# Binding a charged surface on a restriction endonuclease

How does a small protein grip a surface crowded with charges? Water already solvates those charges well, so a binder has to repay whatever water it displaces, through well-placed counter-charges, hydrogen bonds and nonpolar contact. Our target, a restriction endonuclease, poses this problem with a site rich in arginines, mixed with acidic, aromatic and aliphatic side chains.

Here is the target sequence: MRGTDQQEPGLIAGEVPLSKVMAKLRQDRPVFHSERDLQHSFARVLWELAPTIQSRLEVRQNAPAAVGAEYLDLLCMGPSARTAIEFKYRTATWTGTAGSPPEDYALRSHSATDLARLGFVTDITRLERFGDRPDQNGLALLITNEAGLWMPPKQDNTRDREFRIHEARSLKGQLLWGGGGYERNTRILHGSYALNWQPYSMQDGPRGEFRYLAVFIDPEPTPGLPTQPSVHGSDEHSRKGEPQ

We start from this 94-residue helical minibinder: GKMLFKAKEMLEYMEKFIKKKSKKKTDENKTIVKVLKKLKKFLKKNYKDDEIVNVEKLVDKFIKKNQDELLDDDIKEALQRIEELFHDEAKKRN

Structure prediction before any mutation:
């Protein structure tokens, strides 16, 4: 089963396997103070591993007019390829000391795991839109100590039933919130994503287990989208005027 | 689509939701109350009392007007919860 790259690890900017980045990141920063701390630490580790990669935070992206401005968390630019990254850091309450030098942490509970699932799927949809270049892939990266995100669901019939992101889940196609009762929360995925959680770090005490979920997004969406946006019935300039 | 209310009705529901969410002072509820108060002000400035308002469009306009200040996931999640509260009220009317 060779789908569109399922056997090969995803590379950051065509240069560094994500697994190598995460191994170094875990070694240096087993716990983070915030999502921004994660973003900064990721970029720093990437620079140490591959100085040819340039990183940019909060990069404005083209977005549909109805959405308004969108900002990408991190753009990694290598000599021949680029990776667009969206980060999530979701915590359950944990208090302890971690890292070298040792630091004290008091992580709050984000709770609202249903909205965490919606947010992660939304990140995938955004990265599918951002990845309209053949040399740019996407990465949705979630780090968490909230076991409810990787464990099988306790209840079957919930508003977020179709948005679950637990171990071995496969995300594809049209996902409906509340069985379709919340139409604007419908998400349409053009790729197919098998979800495999990875260990990140293990801390003392309750909720000290951290795992991460990484989803790579290929630059070309799967079939099922219109070839043009719905407002471009006869606009020829944006497509025919760009020979490449 | 079924999330249509007169602006005056929306204001009354927002006051009800503020009272309800103020009873338990969790971090989530504090954020919901803060956003409800801002959304109330936004609604008053932009709509007449008898005007029919779609809750989802109101939220979208609010986000678009406040894009530089609304990068926080907690605020986006509060807006989602507020939409759910209105959704539940719209269901009761059927």
């Amino acid at each position: 089963m060779r789908g569109t790259d399922q056997q090969e690890p995803g590379l950051i900017a065509g240069e560094v396997p994500l697994s190598k980045v995460m191994a170094k990141l875990r070694q240096d920063r087993p716990v983070f103070h915030s999502e921004r701390d994660l973003q900064h630490s990721f970029a720093r580790v990437l620079w140490e591993l591959a100085p040819t990669i340039q990183s940019r935070l909060e990069v404005r992206q083209n977005a549909p007019a109805a959405v308004g401005a969108e900002y990408l968390d991190l753009l990694c630019m290598g000599p021949s390829a680029r990776t667009a990254i969206e980060f999530k850091y979701r915590t359950a309450t944990w208090t302890g000391t971690a890292g070298s030098p040792p630091e004290d942490y008091a992580l709050r509970s984000h709770s609202a795991t249903d909205l965490a699932r919606l947010g992660f799927v939304t990140d995938i949809t955004r990265l599918e839109r951002f990845g309209d270049r053949p040399d740019q892939n996407g990465l949705a990266l979630l780090i968490t100590n909230e076991a409810g995100l990787w464990m099988p669901p306790k209840q079957d019939n919930t508003r977020d039933r179709e948005f679950r992101i637990h171990e071995a889940r496969s995300l594809k196609g049209q996902l409906l919130w509340g069985g379709g009762g919340y139409e604007r929360n419908t998400r349409i995925l053009h790729g197919s994503y098998a979800l495999n959680w990875q260990p990140y770090s293990m801390q003392d005490g309750p909720r000290g287990e951290f795992r991460y979920l990484a989803v790579f997004i290929d630059p070309e969406p799967t079939p099922g989208l219109p070839t043009q946006p719905s407002v471009h019935g006869s606009d020829e300039h944006s497509r025919k005027g760009e020979p490449q | 689509g079924k999330m249509l209310f007169k602006a005056k009705e929306m204001l009354e529901y927002m006051e009800k939701f503020i009272k309800k969410k103020s009873k338990k002072k969790t971090d989530e509820n504090k954020t919901i109350v803060k956003v409800l108060k801002k959304l109330k002000k936004f609604l008053k400035k932009n709509y007449k009392d008898d005007e029919i308002v779609n809750v989802e469009k109101l939220v979208d306009k609010f986000i678009k007007k406040n894009q530089d200040e609304l990068l926080d996931d907690d605020i986006k999640e509060a807006l989602q919860r507020i939409e759910e509260l209105f959704h539940d009220e719209a269901k009761k009317r059927n």

Every structure and binding effect we discuss comes from a predictive model, with no laboratory measurement behind it. A script chooses the edits, all in the binder, and each candidate is compared with the parent sequence, the best design so far.

## Helices 3 and 4 against the arginines

We begin with E56I, in helix 3, where the binder's Glu56 lies against target Arg184. Predicted affinity falls sharply. The model finds no reliable placement for the binder, which suggests that an acid beside this arginine matters even without a salt bridge.

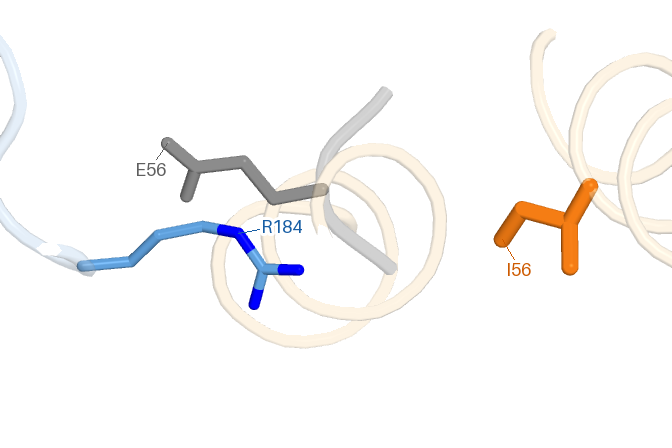
E56I near target Arg184, overlaid on the parent's pose, with the old side chain gray, the new one orange and target residues blue. Dashes in these pictures mark polar contacts in a single prediction; some don't hold up in repeat predictions, and the text doesn't count them.

Now take K64D, D73Y and E77H together. Lys64 grazes target Ala65; in helix 4, Asp73 sits near the like-charged target Glu35, and Glu77 pairs with target Arg90 while touching Leu115. The calculation strongly disfavors this candidate. The binder shifts, with Tyr73 against target Arg90 and His110, His77 against target Ala112 and Leu115, and Asp64 free. Losing the Arg90 salt bridge is one plausible cost.

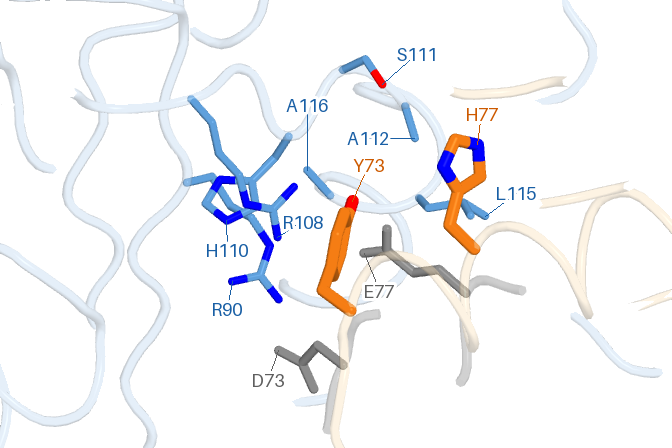
D73Y and E77H with target Arg90, His110, Ala112 and Leu115.

D60E lengthens a helix 3 acid that forms a salt bridge with target Arg184. It is predicted to weaken binding. Glu60 still touches the arginine but loses the bridge, and the binder's Glu56 approaches target Glu183. The charge is unchanged, so reach probably matters.

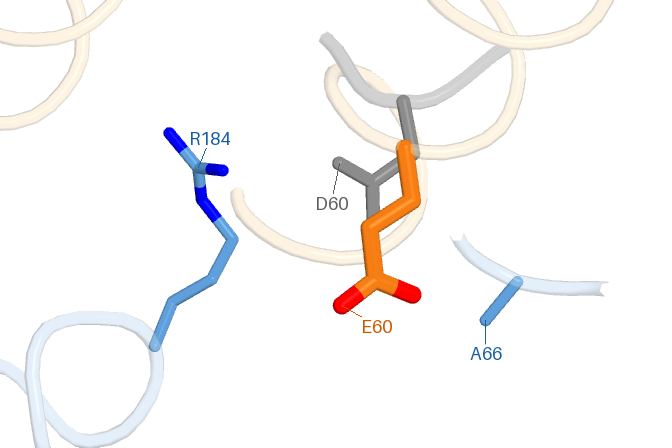
D60E beside target Ala66 and Arg184.

In helix 4, R81Q replaces an arginine that pairs with target Asp114 and rests on Leu115. This edit is expected to reduce affinity greatly. No dependable complex emerges, presumably because glutamine offers neither the positive charge nor the same length.

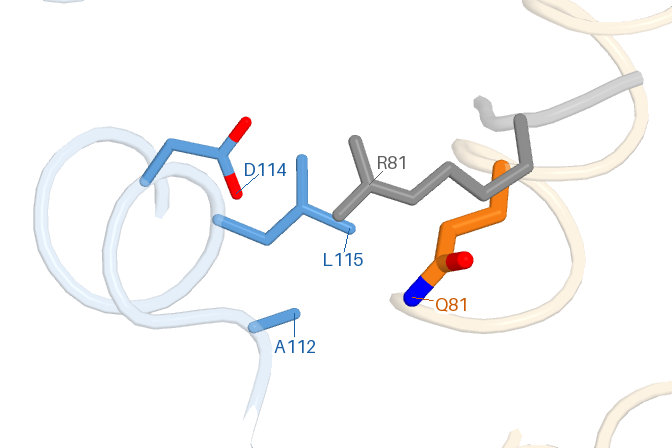
R81Q with target Ala112, Asp114 and Leu115.

Next come E56D, D60E and E84Y. The first two alter the acids at target Arg184, while Glu84 bridges to target Arg159 and touches Tyr182. Predicted affinity falls. In a shifted pose, Tyr84 hydrogen-bonds to target Asp114 and Trp177, and Asp56 to the backbone of target Glu183. The salt bridges from positions 60 and 84 are gone, and the new bonds apparently cannot compensate.

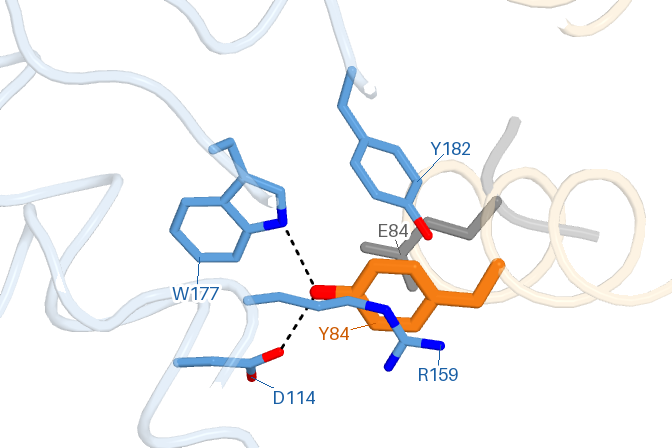
E84Y among target Asp114, Arg159, Trp177 and Tyr182.

Consider D27G, D74E and E77D. Asp27, in helix 2, brushes target Arg108, Asp74 pairs with that arginine, and Glu77 pairs with target Arg90. Predicted affinity is essentially unchanged, and we keep the parent sequence. Gly27 makes no lasting contact, but both salt bridges survive, so these two acids seem to tolerate a change in length.

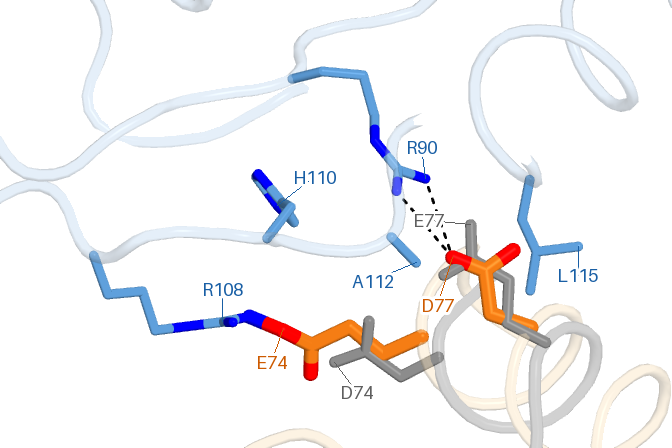
D74E and E77D near target Arg90, Arg108, His110 and Leu115.

E56M and E84S remove the acids facing target Arg184 and Arg159, respectively. Together they are predicted to weaken binding severely. The model cannot settle on a pose. Lost charge complementarity is a likely cause, though we cannot divide the blame.

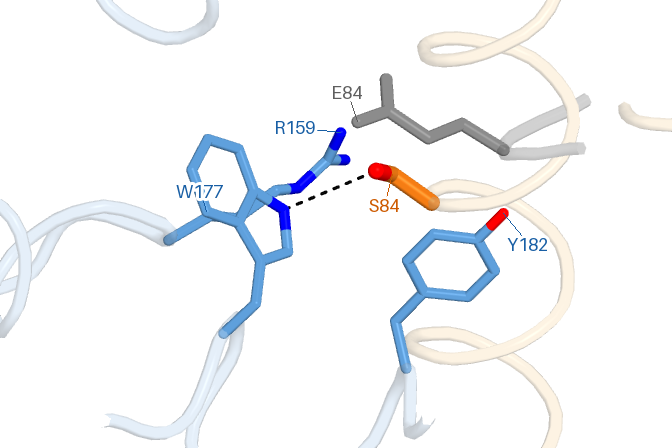
E84S with target Arg159, Trp177 and Tyr182.

Our next candidate carries Q67R and D88T. Gln67 skims target Gly68 and Ala69, and Asp88 forms another bridge to target Arg159. The calculation shows no clear preference, so the parent sequence stays. The pose moves, Arg67 approaches the like-charged target Arg60, and Thr88 loses contact. A new hydrogen bond from binder Glu83 to target Tyr182 may offset some of this.

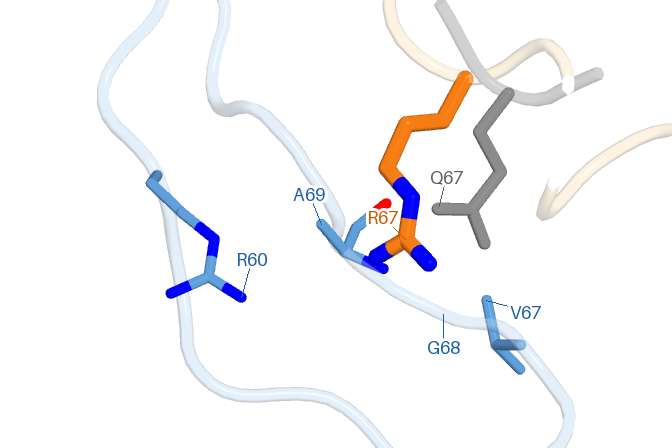
Q67R near target Arg60, Val67, Gly68 and Ala69.

With E56D, D60P and E77P, we alter both helix 3 contacts to target Arg184 and the bridge to target Arg90. Predicted affinity falls steeply. No trustworthy pose remains. Proline lacks the amide hydrogen that a helix needs, so these edits probably disturb two helices as well as removing charges.

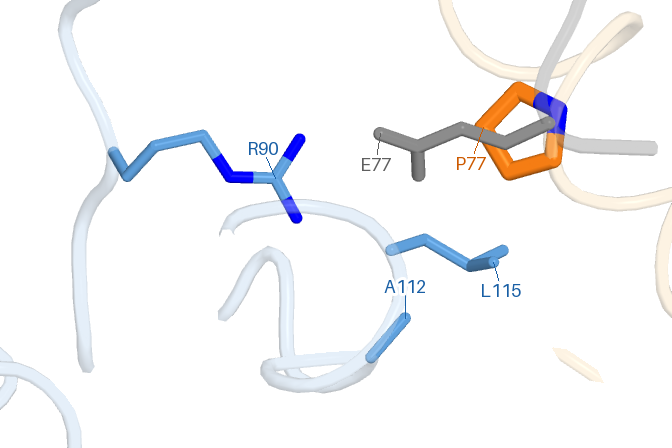
E77P with target Arg90, Ala112 and Leu115.

D60H and E83Y replace the two acids that form salt bridges with target Arg184. The pair is expected to reduce affinity. The binder shifts, His60 loses steady contact, and Tyr83 simply lies against the arginine. An aromatic ring seems a poor substitute for charge pairing here.

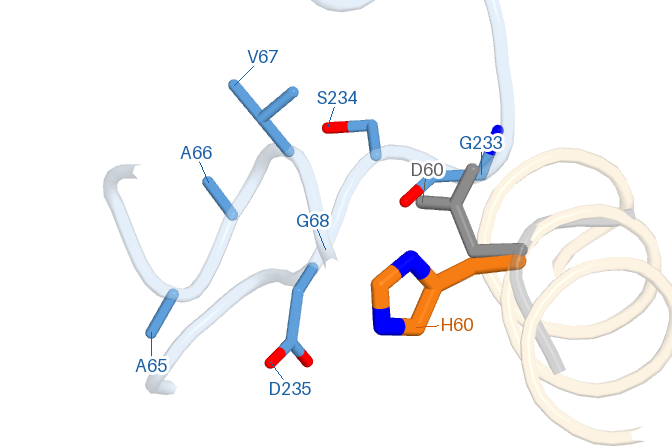
D60H near target Ala65, Ala66, Val67 and Gly68, with the parent overlaid on the new pose.

## Helix 2, helix 3 and the target's loops

Now we try D27I and L71R. Asp27 only brushes target Arg108, and Leu71, in helix 3, has no stable partner. The calculation favors this candidate, and it becomes the parent sequence. Ile27 lies along target Arg108, Ser109 and His110, making a backbone-to-backbone hydrogen bond with Ser109. Arg71 pairs with target Glu58 and rests on Tyr71. The binder's Asp74 loses its bridge to target Arg108, but two new footholds apparently outweigh that.

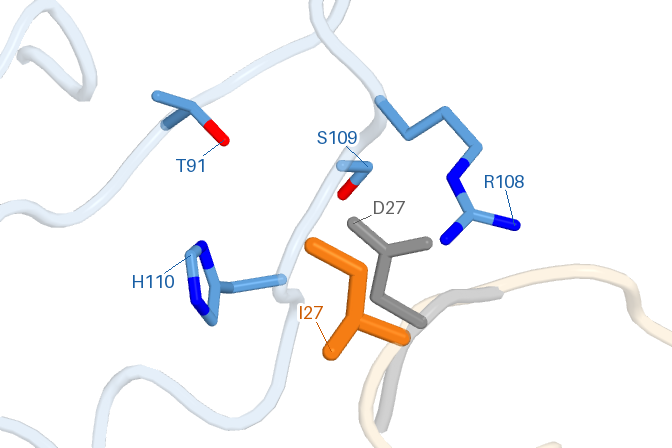
D27I beside target Thr91, Arg108, Ser109 and His110, with the parent overlaid on the new pose.

From this parent, V59A trims a valine that grazes target Arg184, and R71H replaces the arginine paired with target Glu58. Predicted affinity falls. Neither new residue holds a contact, and the binder's Ile27 lets go of target Ser109. Histidine, shorter and mostly neutral, probably cannot sustain the bridge.

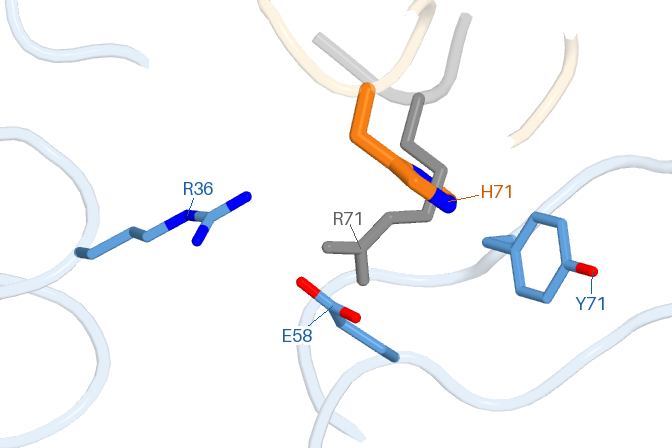
R71H with target Arg36, Glu58 and Tyr71.

E28H changes a helix 2 glutamate that rests on target Ala112. It is predicted to strengthen binding, and we carry it forward. His28 touches the same alanine, so the contacts leave the gain unexplained.

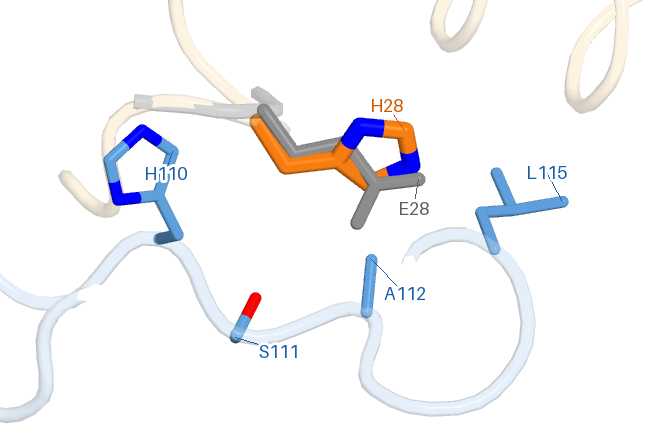
E28H near target His110, Ser111, Ala112 and Leu115.

## Helix 4 and the loop before helix 2

Here we combine K25E, E77D and E84S. The backbone of Lys25 hydrogen-bonds to target Arg108, and Glu77 pairs with target Arg90. Glu84 bridges to target Arg159, touches Tyr182 and now hydrogen-bonds to Trp177. The calculation disfavors the combination. In the shifted pose Asp77 keeps its bridge, Glu25 disengages, and Ser84 makes just a hydrogen bond to target Arg159. The losses at 25 and 84 are the likelier causes.

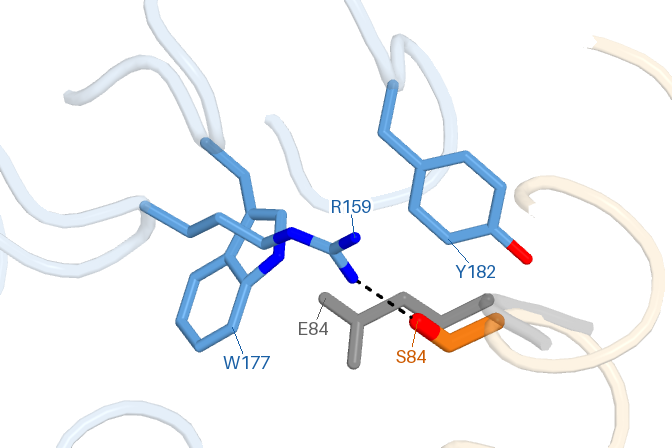
E84S beside target Arg159, Trp177 and Tyr182.

T26E and E84D alter a loop threonine resting on target Ser111 and shorten the acid at target Arg159. They are expected to reduce affinity substantially. Asp84 keeps the bridge but loses target Trp177. The binder shifts, Glu26 makes no lasting contact, and Ile27 leaves target Arg108 and Ser109. That loosened grip on the loop may explain much of the drop.

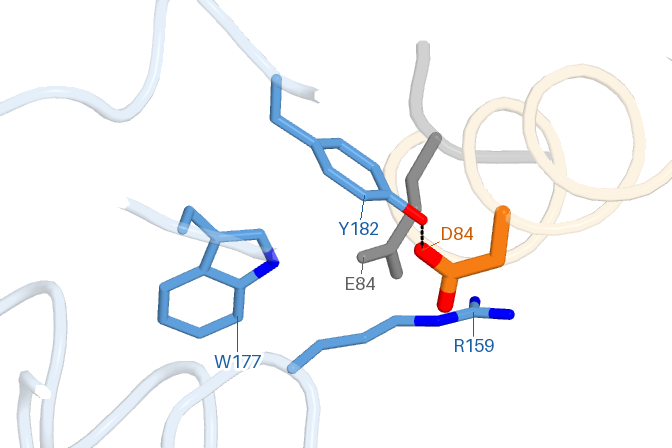
E84D with target Arg159, Trp177 and Tyr182.

## The rim and the center of the interface

K30E, K64L and Q80I each sit on a different helix. Lys30 lies near the like-charged target Arg108, Lys64 has no steady partner, and Gln80 grazes target Leu115, Leu118 and Arg187. Predicted affinity rises, giving us a new parent sequence. Glu30 bridges to target Arg108, Leu64 meets target Val67, and Ile80 meets target Leu118. Turning repulsion into attraction and matching nonpolar surfaces could both help, though no edit is isolated.

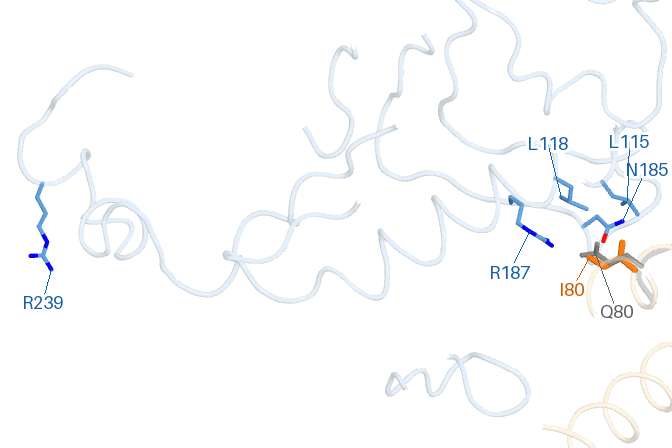
Q80I among target Leu115, Leu118, Asn185 and Arg187.

L11V changes a helix 1 leucine with no steady target contact, and E56F replaces the glutamate against target Arg184. The pair is strongly disfavored by the calculation. The binder has no reliable placement, as with the other nonpolar residues at 56, although an effect of Val11 on the fold remains possible.

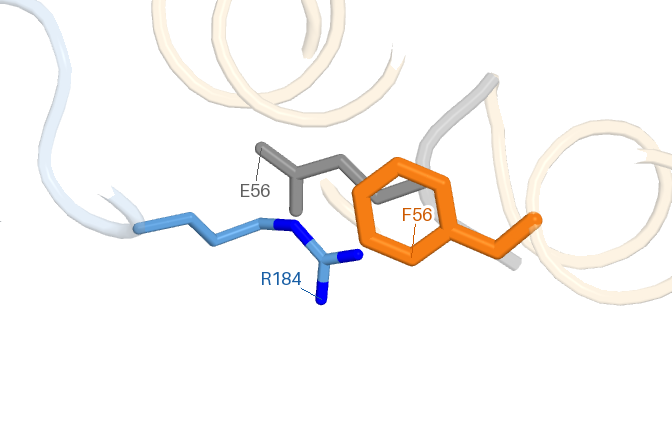
E56F near target Arg184, overlaid on the parent's pose.

I27D and H28E restore the starting residues. Ile27 lies along target Arg108 to His110, while His28 touches target Ala112 and here bonds backbone to backbone with target His110. The reversal is predicted to weaken binding. Asp27 gains a bridge to target Arg108, but the pose shifts, and both backbone bonds and the binder's Glu30 bridge disappear. A close fit along this loop seems worth more than another acid.

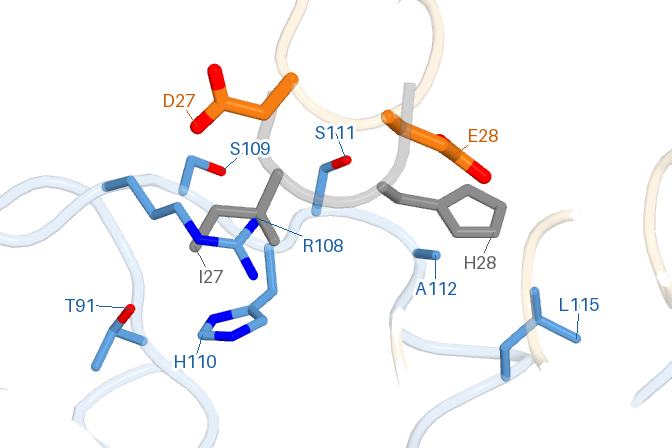
I27D and H28E along target Arg108, Ser109, His110, Ser111 and Ala112.

## What this surface asks of a binder

The best design carries D27I, E28H, K30E, K64L, L71R and Q80I. Its modelled interface is confident, and the calculation favors it by a wide margin over the start.

Its sequence is: GKMLFKAKEMLEYMEKFIKKKSKKKTIHNETIVKVLKKLKKFLKKNYKDDEIVNVEKLVDKFILKNQDELRDDDIKEALIRIEELFHDEAKKRN

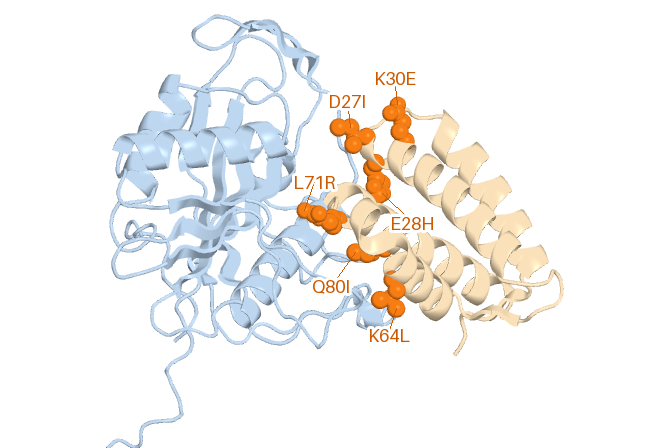
The final complex, with the target pale blue, the binder pale orange and the side chains that differ from the start as orange spheres.

The predictions favor acids facing the target's arginines: binder Glu56, Asp60 and Glu83 at Arg184, Glu84 at Arg159, either acid at 77 for Arg90, and Glu30 at Arg108. The target's Asp114 and Glu58 are best met by binder Arg81 and Arg71.

Around these charges, the model prefers binder Thr26, Ile27 and His28 along the target loop from Arg108 to Ala112, with Leu64 on target Val67 and Ile80 on target Leu118. Several of these preferences rest on combined edits.

The predictions argue against nonpolar residues at 56, losing the arginine at 81, lengthening Asp60, replacing Glu84, and putting prolines in the contacting helices. They also discourage acids at 26 to 28, where a close fit to the target's loop appears to count for more than charge.